# Side-chain replacements in a nanobody against an HPF/RaiA family protein

The binder covers a patch of β-strands and neighbouring loops on a bacterial ribosome-associated protein of the HPF/RaiA family. This surface mixes acidic, basic, polar and hydrophobic side chains.

Target sequence: MKIQINTDKNIQGTEKLEAYATEKINKSLTRFSDNITRIEVHLSDQNADKSGKDDIQCKLEARLKKLQPITVIGRNSAKEKALNDAVNKMKAALDTAVGKQREKS

Starting nanobody: QVQLVESGGGLVQSGDSLRLSCTASGRSVRLNIMGWYRQAPGKRRELVADISRNGITDYADSVKGRFTISRDNTKDTVYLQMNSLKPEDTAVYYCNAWSMSEKKDYWGKGTQVTVSS

Here is the predicted structure of the unmutated complex.
Amino acid sequence: MKIQINTDKNIQGTEKLEAYATEKINKSLTRFSDNITRIEVHLSDQNADKSGKDDIQCKLEARLKKLQPITVIGRNSAKEKALNDAVNKMKAALDTAVGKQREKS
Amino acid sequence: QVQLVESGGGLVQSGDSLRLSCTASGRSVRLNIMGWYRQAPGKRRELVADISRNGITDYADSVKGRFTISRDNTKDTVYLQMNSLKPEDTAVYYCNAWSMSEKKDYWGKGTQVTVSS
């Protein structure tokens, strides 16, 4: 399972953030590794131009071997929590998609 | 190159309904997420609702139960059914689309929704 992490210009693509994301995705999505060819992550701050609370979006896409890709958005004021939100949504989506695939004969 | 064209905004009274639509035109690109944001005067732009190609939805708490988002992937069109409108829903509503392959957000010009009491 390949993982690609990209950040918007207004978010630093730091080694620590990318290491955290890689570890979290590998740990959380391992049971789907036979179904997933690639994970793409894009982090952005939708409120980078103004003061106030950050509006971090983590766009997470799983490319699958036999199904259409799945894309979700996690949202939080904190980068790590936005990522965690996206991963949780992806787990739920993969449970559903893989379950339906198993029901086909 | 991709243009988002909105329609359906207007002036209505409290309790009324409106249906917004937004169609992507121009260059063919996969739009992984489409959705609606809104901005009232003096406020930050905020999410209203979005929807993935797989039908995964997200709603702002303030619109849950009143608004419904849907999309037609064959037409690259997203819809927002807005029921039980309140004066607090008054804002410019912007269509948004995300392309994962381009790592780019597209934005519409916005359509005004005004709800009078």

All structures and outcomes here are computed predictions about the interface, not measurements. Numbering runs sequentially along each chain and follows no antibody scheme. Every replacement is in the binder and is made on the running best, initially the starting nanobody.

## 1. K103→R and D105→T

In CDR3, K103 rests against target N6, and D105 forms a salt bridge with target K59. Where both replacements are made, predicted affinity slips. R103 adds a hydrogen bond to N6 and a salt bridge to target E40, but T105 only grazes K59. The lost charge pair may outweigh these gains, although the two effects are not separated.

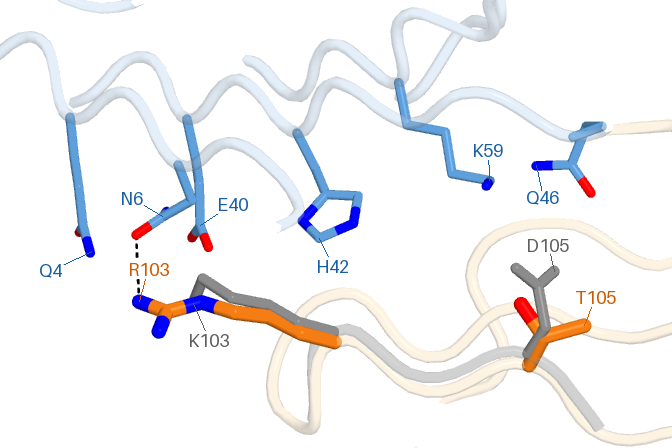
K103→R and D105→T near target N6, E40 and K59, with old side chains gray, new ones orange and target residues blue. These views use one predicted model apiece and draw its polar contacts as dashes; only those that persist from model to model count as bonds in the text.

## 2. R30→F and M100→F

R30 in CDR1 has no stable contact, while M100 in CDR3 lies against target E40, K59 and E61. Per the model, binding moves upward, and both replacements are kept. F100 extends the packing to target L60 and T71, and F30 brushes target Q68 and P69. The pose shifts, bringing binder R44 against target K50 and binder K103 into a salt bridge with E40. A broad ring plausibly covers the strands better than methionine, but either replacement could contribute.

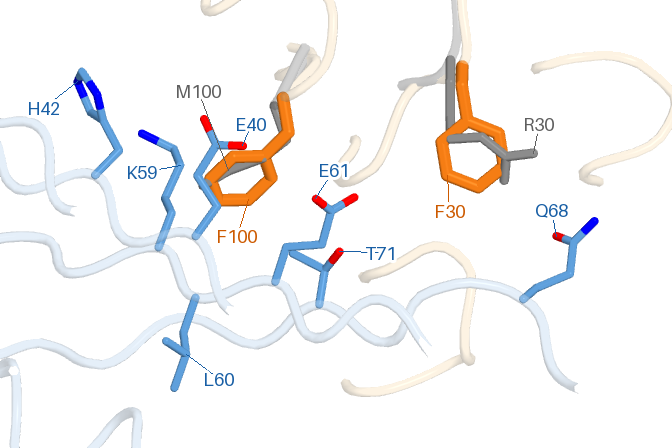
M100→F and R30→F with target E40, K59, L60, E61, Q68 and T71.

## 3. K103→N

K103 now pairs with target E40. The predicted effect on affinity is strongly detrimental, and no reliable complex emerges. Asparagine is short and neutral, so the loss of that salt bridge is a likely cause.

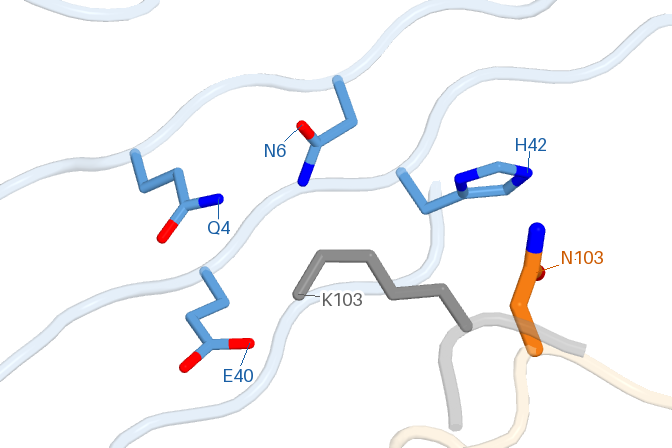
K103→N with target Q4, N6, E40 and H42.

## 4. N32→R and K103→R

N32 in CDR1 hydrogen-bonds to target E61 and T71, and K103 pairs with target E40. Judged against the running best, this candidate shows greatly diminished predicted binding. R32 forms a salt bridge with E61 and contacts target P69 and T71, but loses the hydrogen bond to T71. R103 exchanges E40 for a hydrogen bond to target N6. Arginine may be too long to preserve the original geometry at one or both sites.

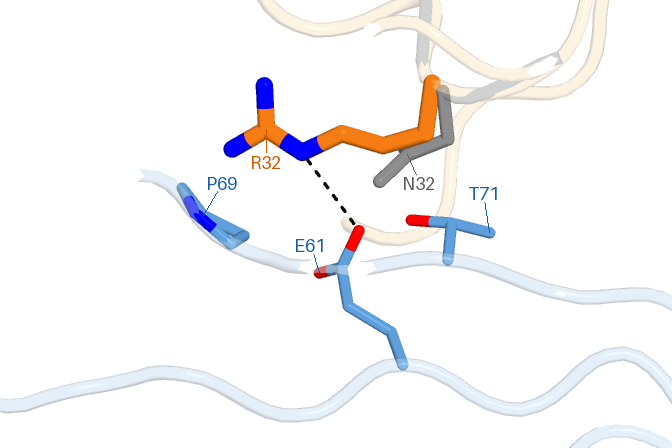
N32→R with target E61, P69 and T71.

## 5. S52→L and D58→Q

In CDR2, S52 sits against target T71, and D58 forms salt bridges with target R75 and K89. This candidate is predicted to perform far worse than the running best, and its placement is uncertain. Leucine may crowd the strand, while glutamine removes the charge that complements the basic patch.

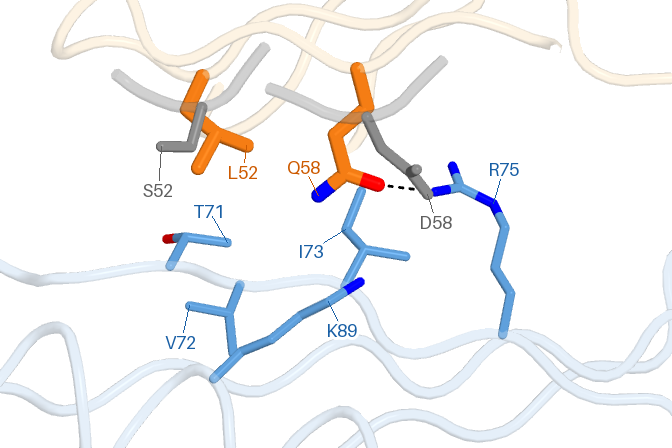
D58→Q and S52→L with target T71, I73, R75 and K89.

## 6. N54→Q and W98→Q

N54 in CDR2 contacts target I70 and hydrogen-bonds to the backbone of P69 and T71. W98 in CDR3 lies against target H42 and K59. For this candidate, predicted affinity falls steeply, and no dependable pose is found. Removing the large indole surface or lengthening the backbone-binding amide could each be responsible.

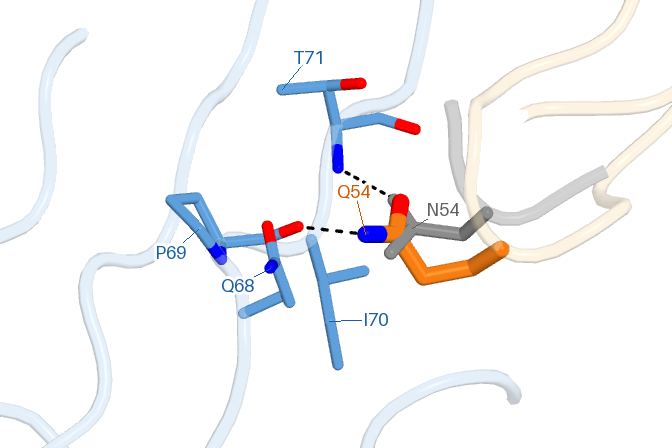
N54→Q with target Q68, P69, I70 and T71.

## 7. S52→T and I56→G

S52 contacts target T71, while I56, also in CDR2, only skims target I70, T71, V72 and A93. With these replacements, predicted affinity climbs, and both are carried forward. T52 reaches target I73 as well as T71, and G56 makes no lasting contact. Threonine's extra methyl group may improve packing, or glycine may relax the loop.

The gain comes despite binder Y37 losing its hydrogen bond to target Q57, binder L47 leaving target R75, and F100 leaving T71. Binder K103 also comes close to the like-charged target R38.

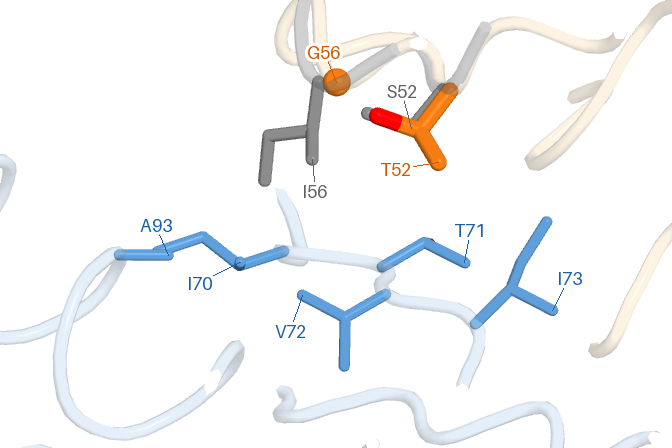
S52→T and I56→G with target I70, T71, V72, I73 and A93.

## 8. F30→N

F30 now rests on target P69. Modelled binding moves sharply downward relative to the running best. N30 makes no persistent contact, and binder K103 is no longer close to target R38. Aromatic rings pack well against proline, and this single replacement suggests that the contact matters.

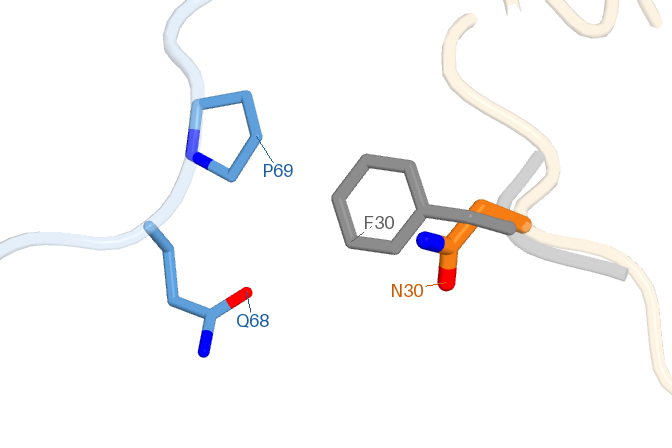
F30→N with target Q68 and P69.

## 9. K104→E

K104 in CDR3 has no stable contact with the target. Essentially no effect on affinity is expected, and the running best is retained. E104 is equally uninvolved, which probably explains why the charge reversal is tolerated.

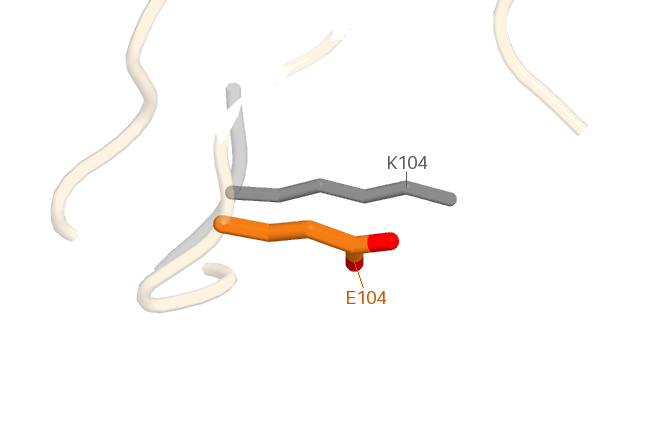
K104→E, with no target residue close enough to be drawn.

## 10. D105→T

D105 no longer contacts the target in the running best. Judged against that design, the replacement confers about the same predicted binding and is not adopted. T105 also makes no lasting contact. In candidate 1 the same replacement removed a salt bridge, so its cost may depend on the pose.

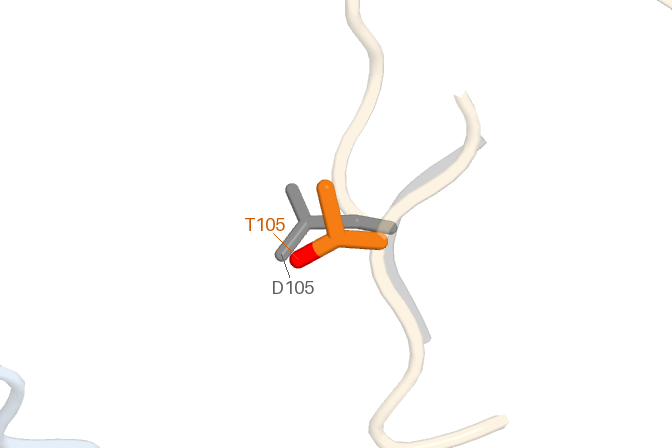
D105→T, with no target residue within drawing range.

## 11. N54→G and W98→Y

N54 contacts target I70 and the backbone of T71, while W98 covers target H42 and K59. The candidate is predicted to perform much worse than the running best and cannot be docked with confidence. Glycine has no side chain to bond with the backbone, and tyrosine offers a smaller ring surface. Either loss could unsettle the interface.

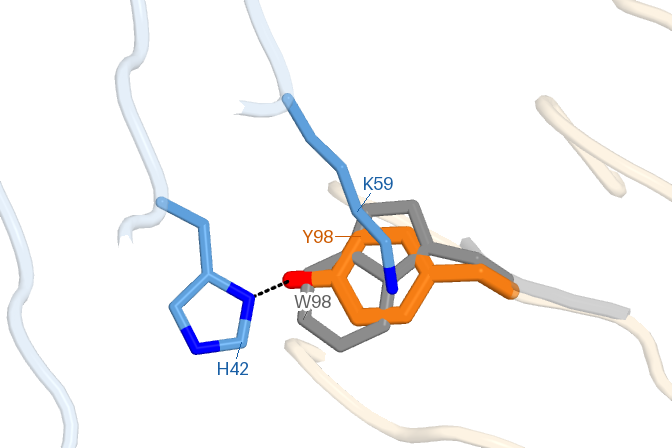
W98→Y with target H42 and K59.

## 12. N32→Q and D50→Y

N32 hydrogen-bonds to target E61 and T71, and D50 in CDR2 forms a salt bridge with target R75. For this candidate, predicted affinity falls. Q32 keeps the bond to E61 but not to T71. Y50 gives up R75 to lie against target I73 and bond to its backbone.

Elsewhere, binder Y37, L47 and K103 regain target Q57, R75 and N6, respectively, while binder F30, T52 and D58 lose target P69, I73 and R75. The new contacts apparently fail to offset the losses, which include the charge pairing at R75.

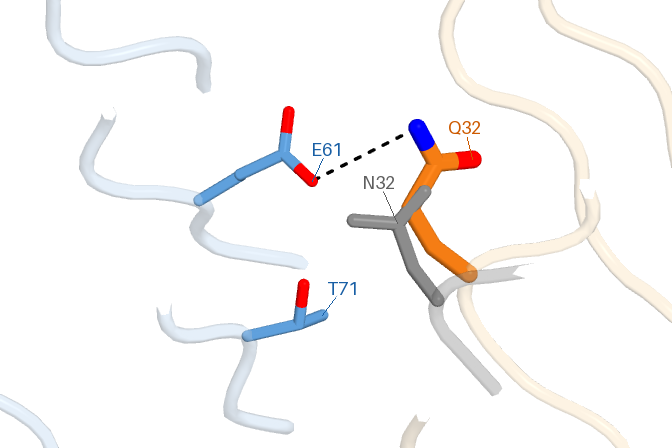
N32→Q with target E61 and T71.

## 13. F30→I and T52→G

F30 lies on target P69, and T52 on target T71 and I73. Where both are replaced, predicted affinity drops sharply, leaving no trustworthy pose. Isoleucine is hydrophobic but lacks a flat ring, and glycine removes the side chain that meets the strand. Either could weaken the packing.

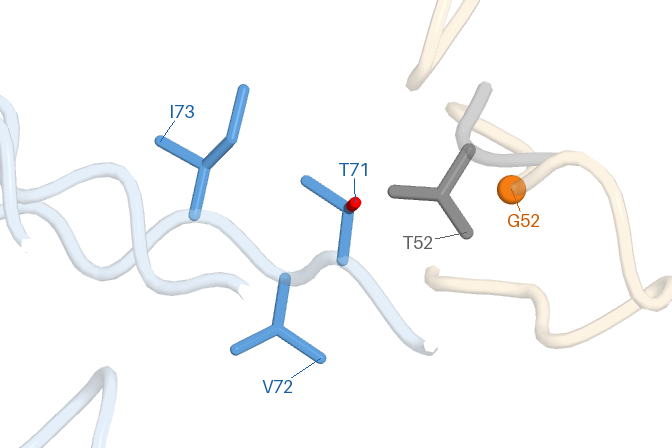
T52→G with target T71, V72 and I73.

## 14. F100→A and K103→P

F100 spans target E40, K59, L60 and E61, while K103 pairs with E40 near target R38. Per the model, binding moves far downward, and the binding mode is unresolved. Alanine probably leaves a gap, and proline both removes the charge and constrains the CDR3 backbone.

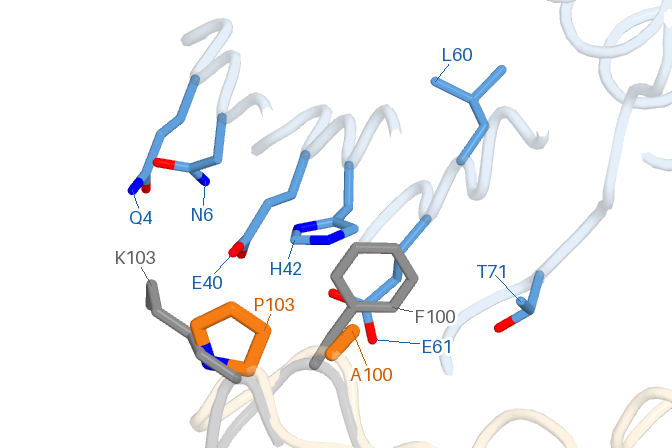
F100→A and K103→P laid onto the earlier design's pose, with target N6, E40, H42, L60 and E61.

## 15. F30→T and T52→S

F30 contacts target P69, and T52 contacts target T71 and I73. The expected effect on affinity is severely detrimental. T30 has no steady partner, and S52 retains only T71. Binder Y37 regains target Q57, but binder R44 loses a hydrogen bond to target N47, and K103 moves away from target R38. Given candidate 8, losing the ring at position 30 could explain much of the decline.

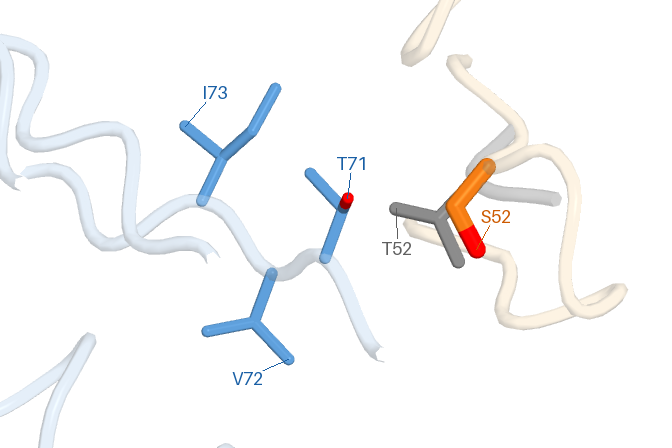
T52→S with target T71, V72 and I73.

## 16. F100→L

F100 lies across target E40, K59, L60 and E61. Compared with the running best, leucine confers greatly diminished predicted binding, with no convincing placement. Together with the methionine and alanine designs, this single replacement suggests that the site favors a broad aromatic ring and that hydrophobicity alone is insufficient.

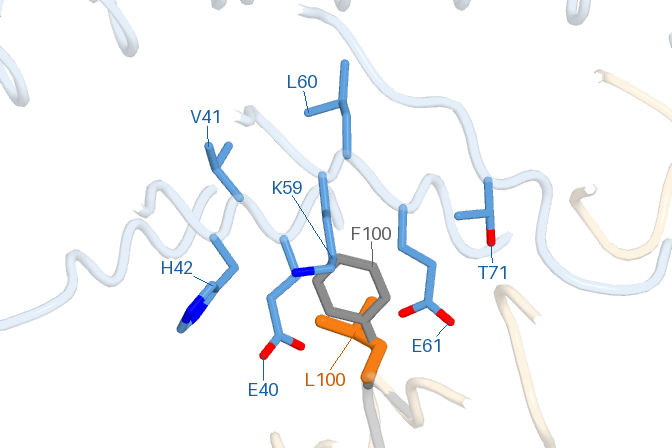
F100→L laid onto the earlier design's pose, with target E40, H42, K59, L60 and E61.

## 17. N54→Q and W98→Y

N54 meets target I70 and the backbone of T71, and W98 meets target H42 and K59. This candidate is predicted to perform far below the running best. Yet Q54 keeps those contacts and adds a bond to the backbone of target P69, while Y98 retains H42 and K59. The contacts do not explain the result.

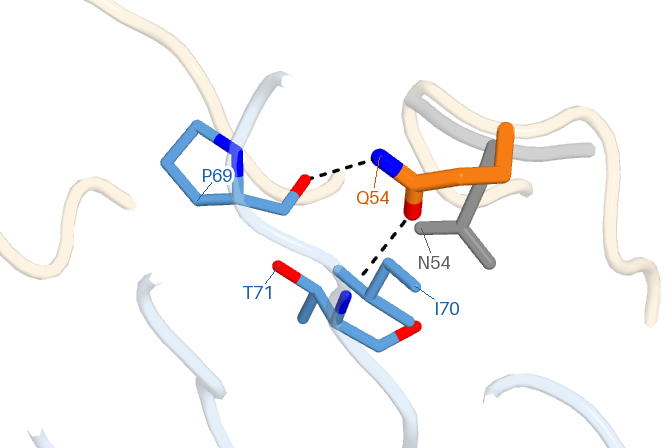
N54→Q with target P69, I70 and T71.

## 18. R53→N

R53 in CDR2 makes only marginal contact with target Q68. For the asparagine variant, predicted affinity rises, and it becomes the running best. N53 hydrogen-bonds to target T71 and the backbone of P69. The short amide appears to fit polar groups that the longer arginine does not engage.

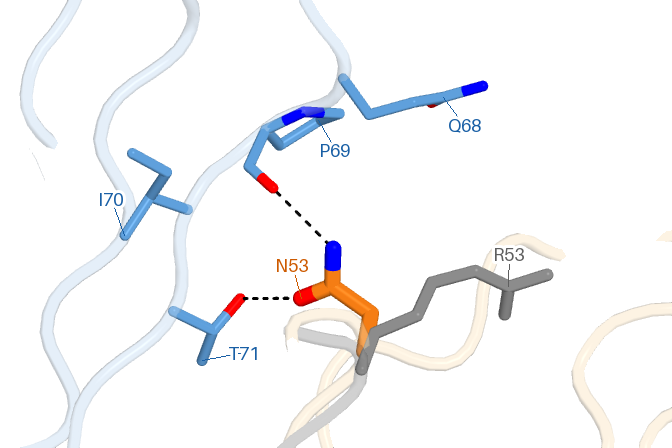
R53→N with target Q68, P69, I70 and T71.

## 19. N32→A and N54→K

N32 bonds to target E61 and T71, and N54 contacts target I70 and the backbone of T71. With both replaced, predicted affinity drops steeply, and no credible pose remains. Alanine's side chain cannot hydrogen-bond, and lysine is long and charged, so the polar network around T71 is probably disrupted.

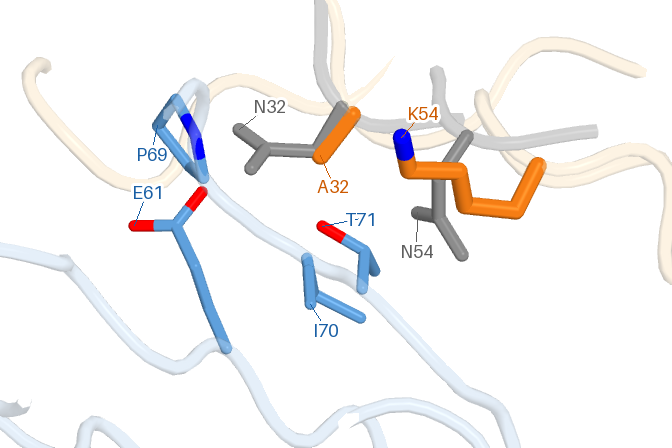
N54→K and N32→A with target E61, P69, I70 and T71.

## What the target favors

The best design overall is candidate 18, which carries R30→F, S52→T, R53→N, I56→G and M100→F. It has a confidently modelled interface and is predicted to bind far better than the starting nanobody.

Final sequence: QVQLVESGGGLVQSGDSLRLSCTASGRSVFLNIMGWYRQAPGKRRELVADITNNGGTDYADSVKGRFTISRDNTKDTVYLQMNSLKPEDTAVYYCNAWSFSEKKDYWGKGTQVTVSS

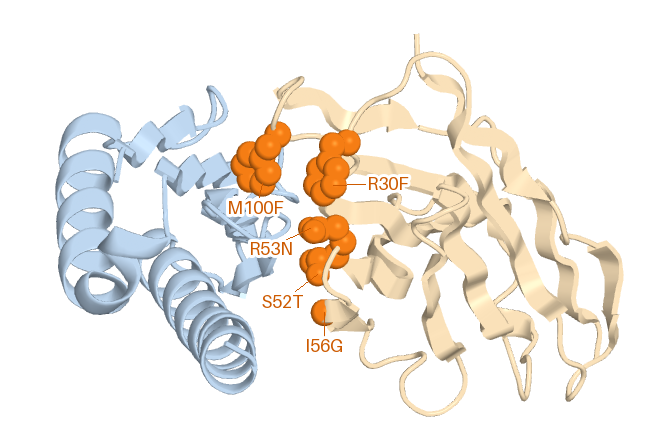
The final complex, with the target pale blue, the binder pale orange and side chains that differ from the start as orange spheres.

The predictions favor aromatic rings at binder position 30, against target P69, and at 100, across target E40, H42 and K59 to E61. They also favor asparagine at binder 53, bonding to target P69 and T71, and lysine at 103, paired with target E40. Single replacements support each of these preferences.

Evidence for the other positions comes from paired replacements and is less certain. It favors binder N32 and N54 for hydrogen bonds around target T71, a compact T52 against T71 and I73 together with G56, and W98 over target H42 and K59. Acidic side chains at binder 50 and 58 complement target R75.

The predictions argue against removing the aromatic rings, lengthening or deleting the amides at 32 and 54, and neutralizing the charges that meet target E40 and R75. Binder positions 104 and 105 tolerate the replacements tested when they lie clear of the target.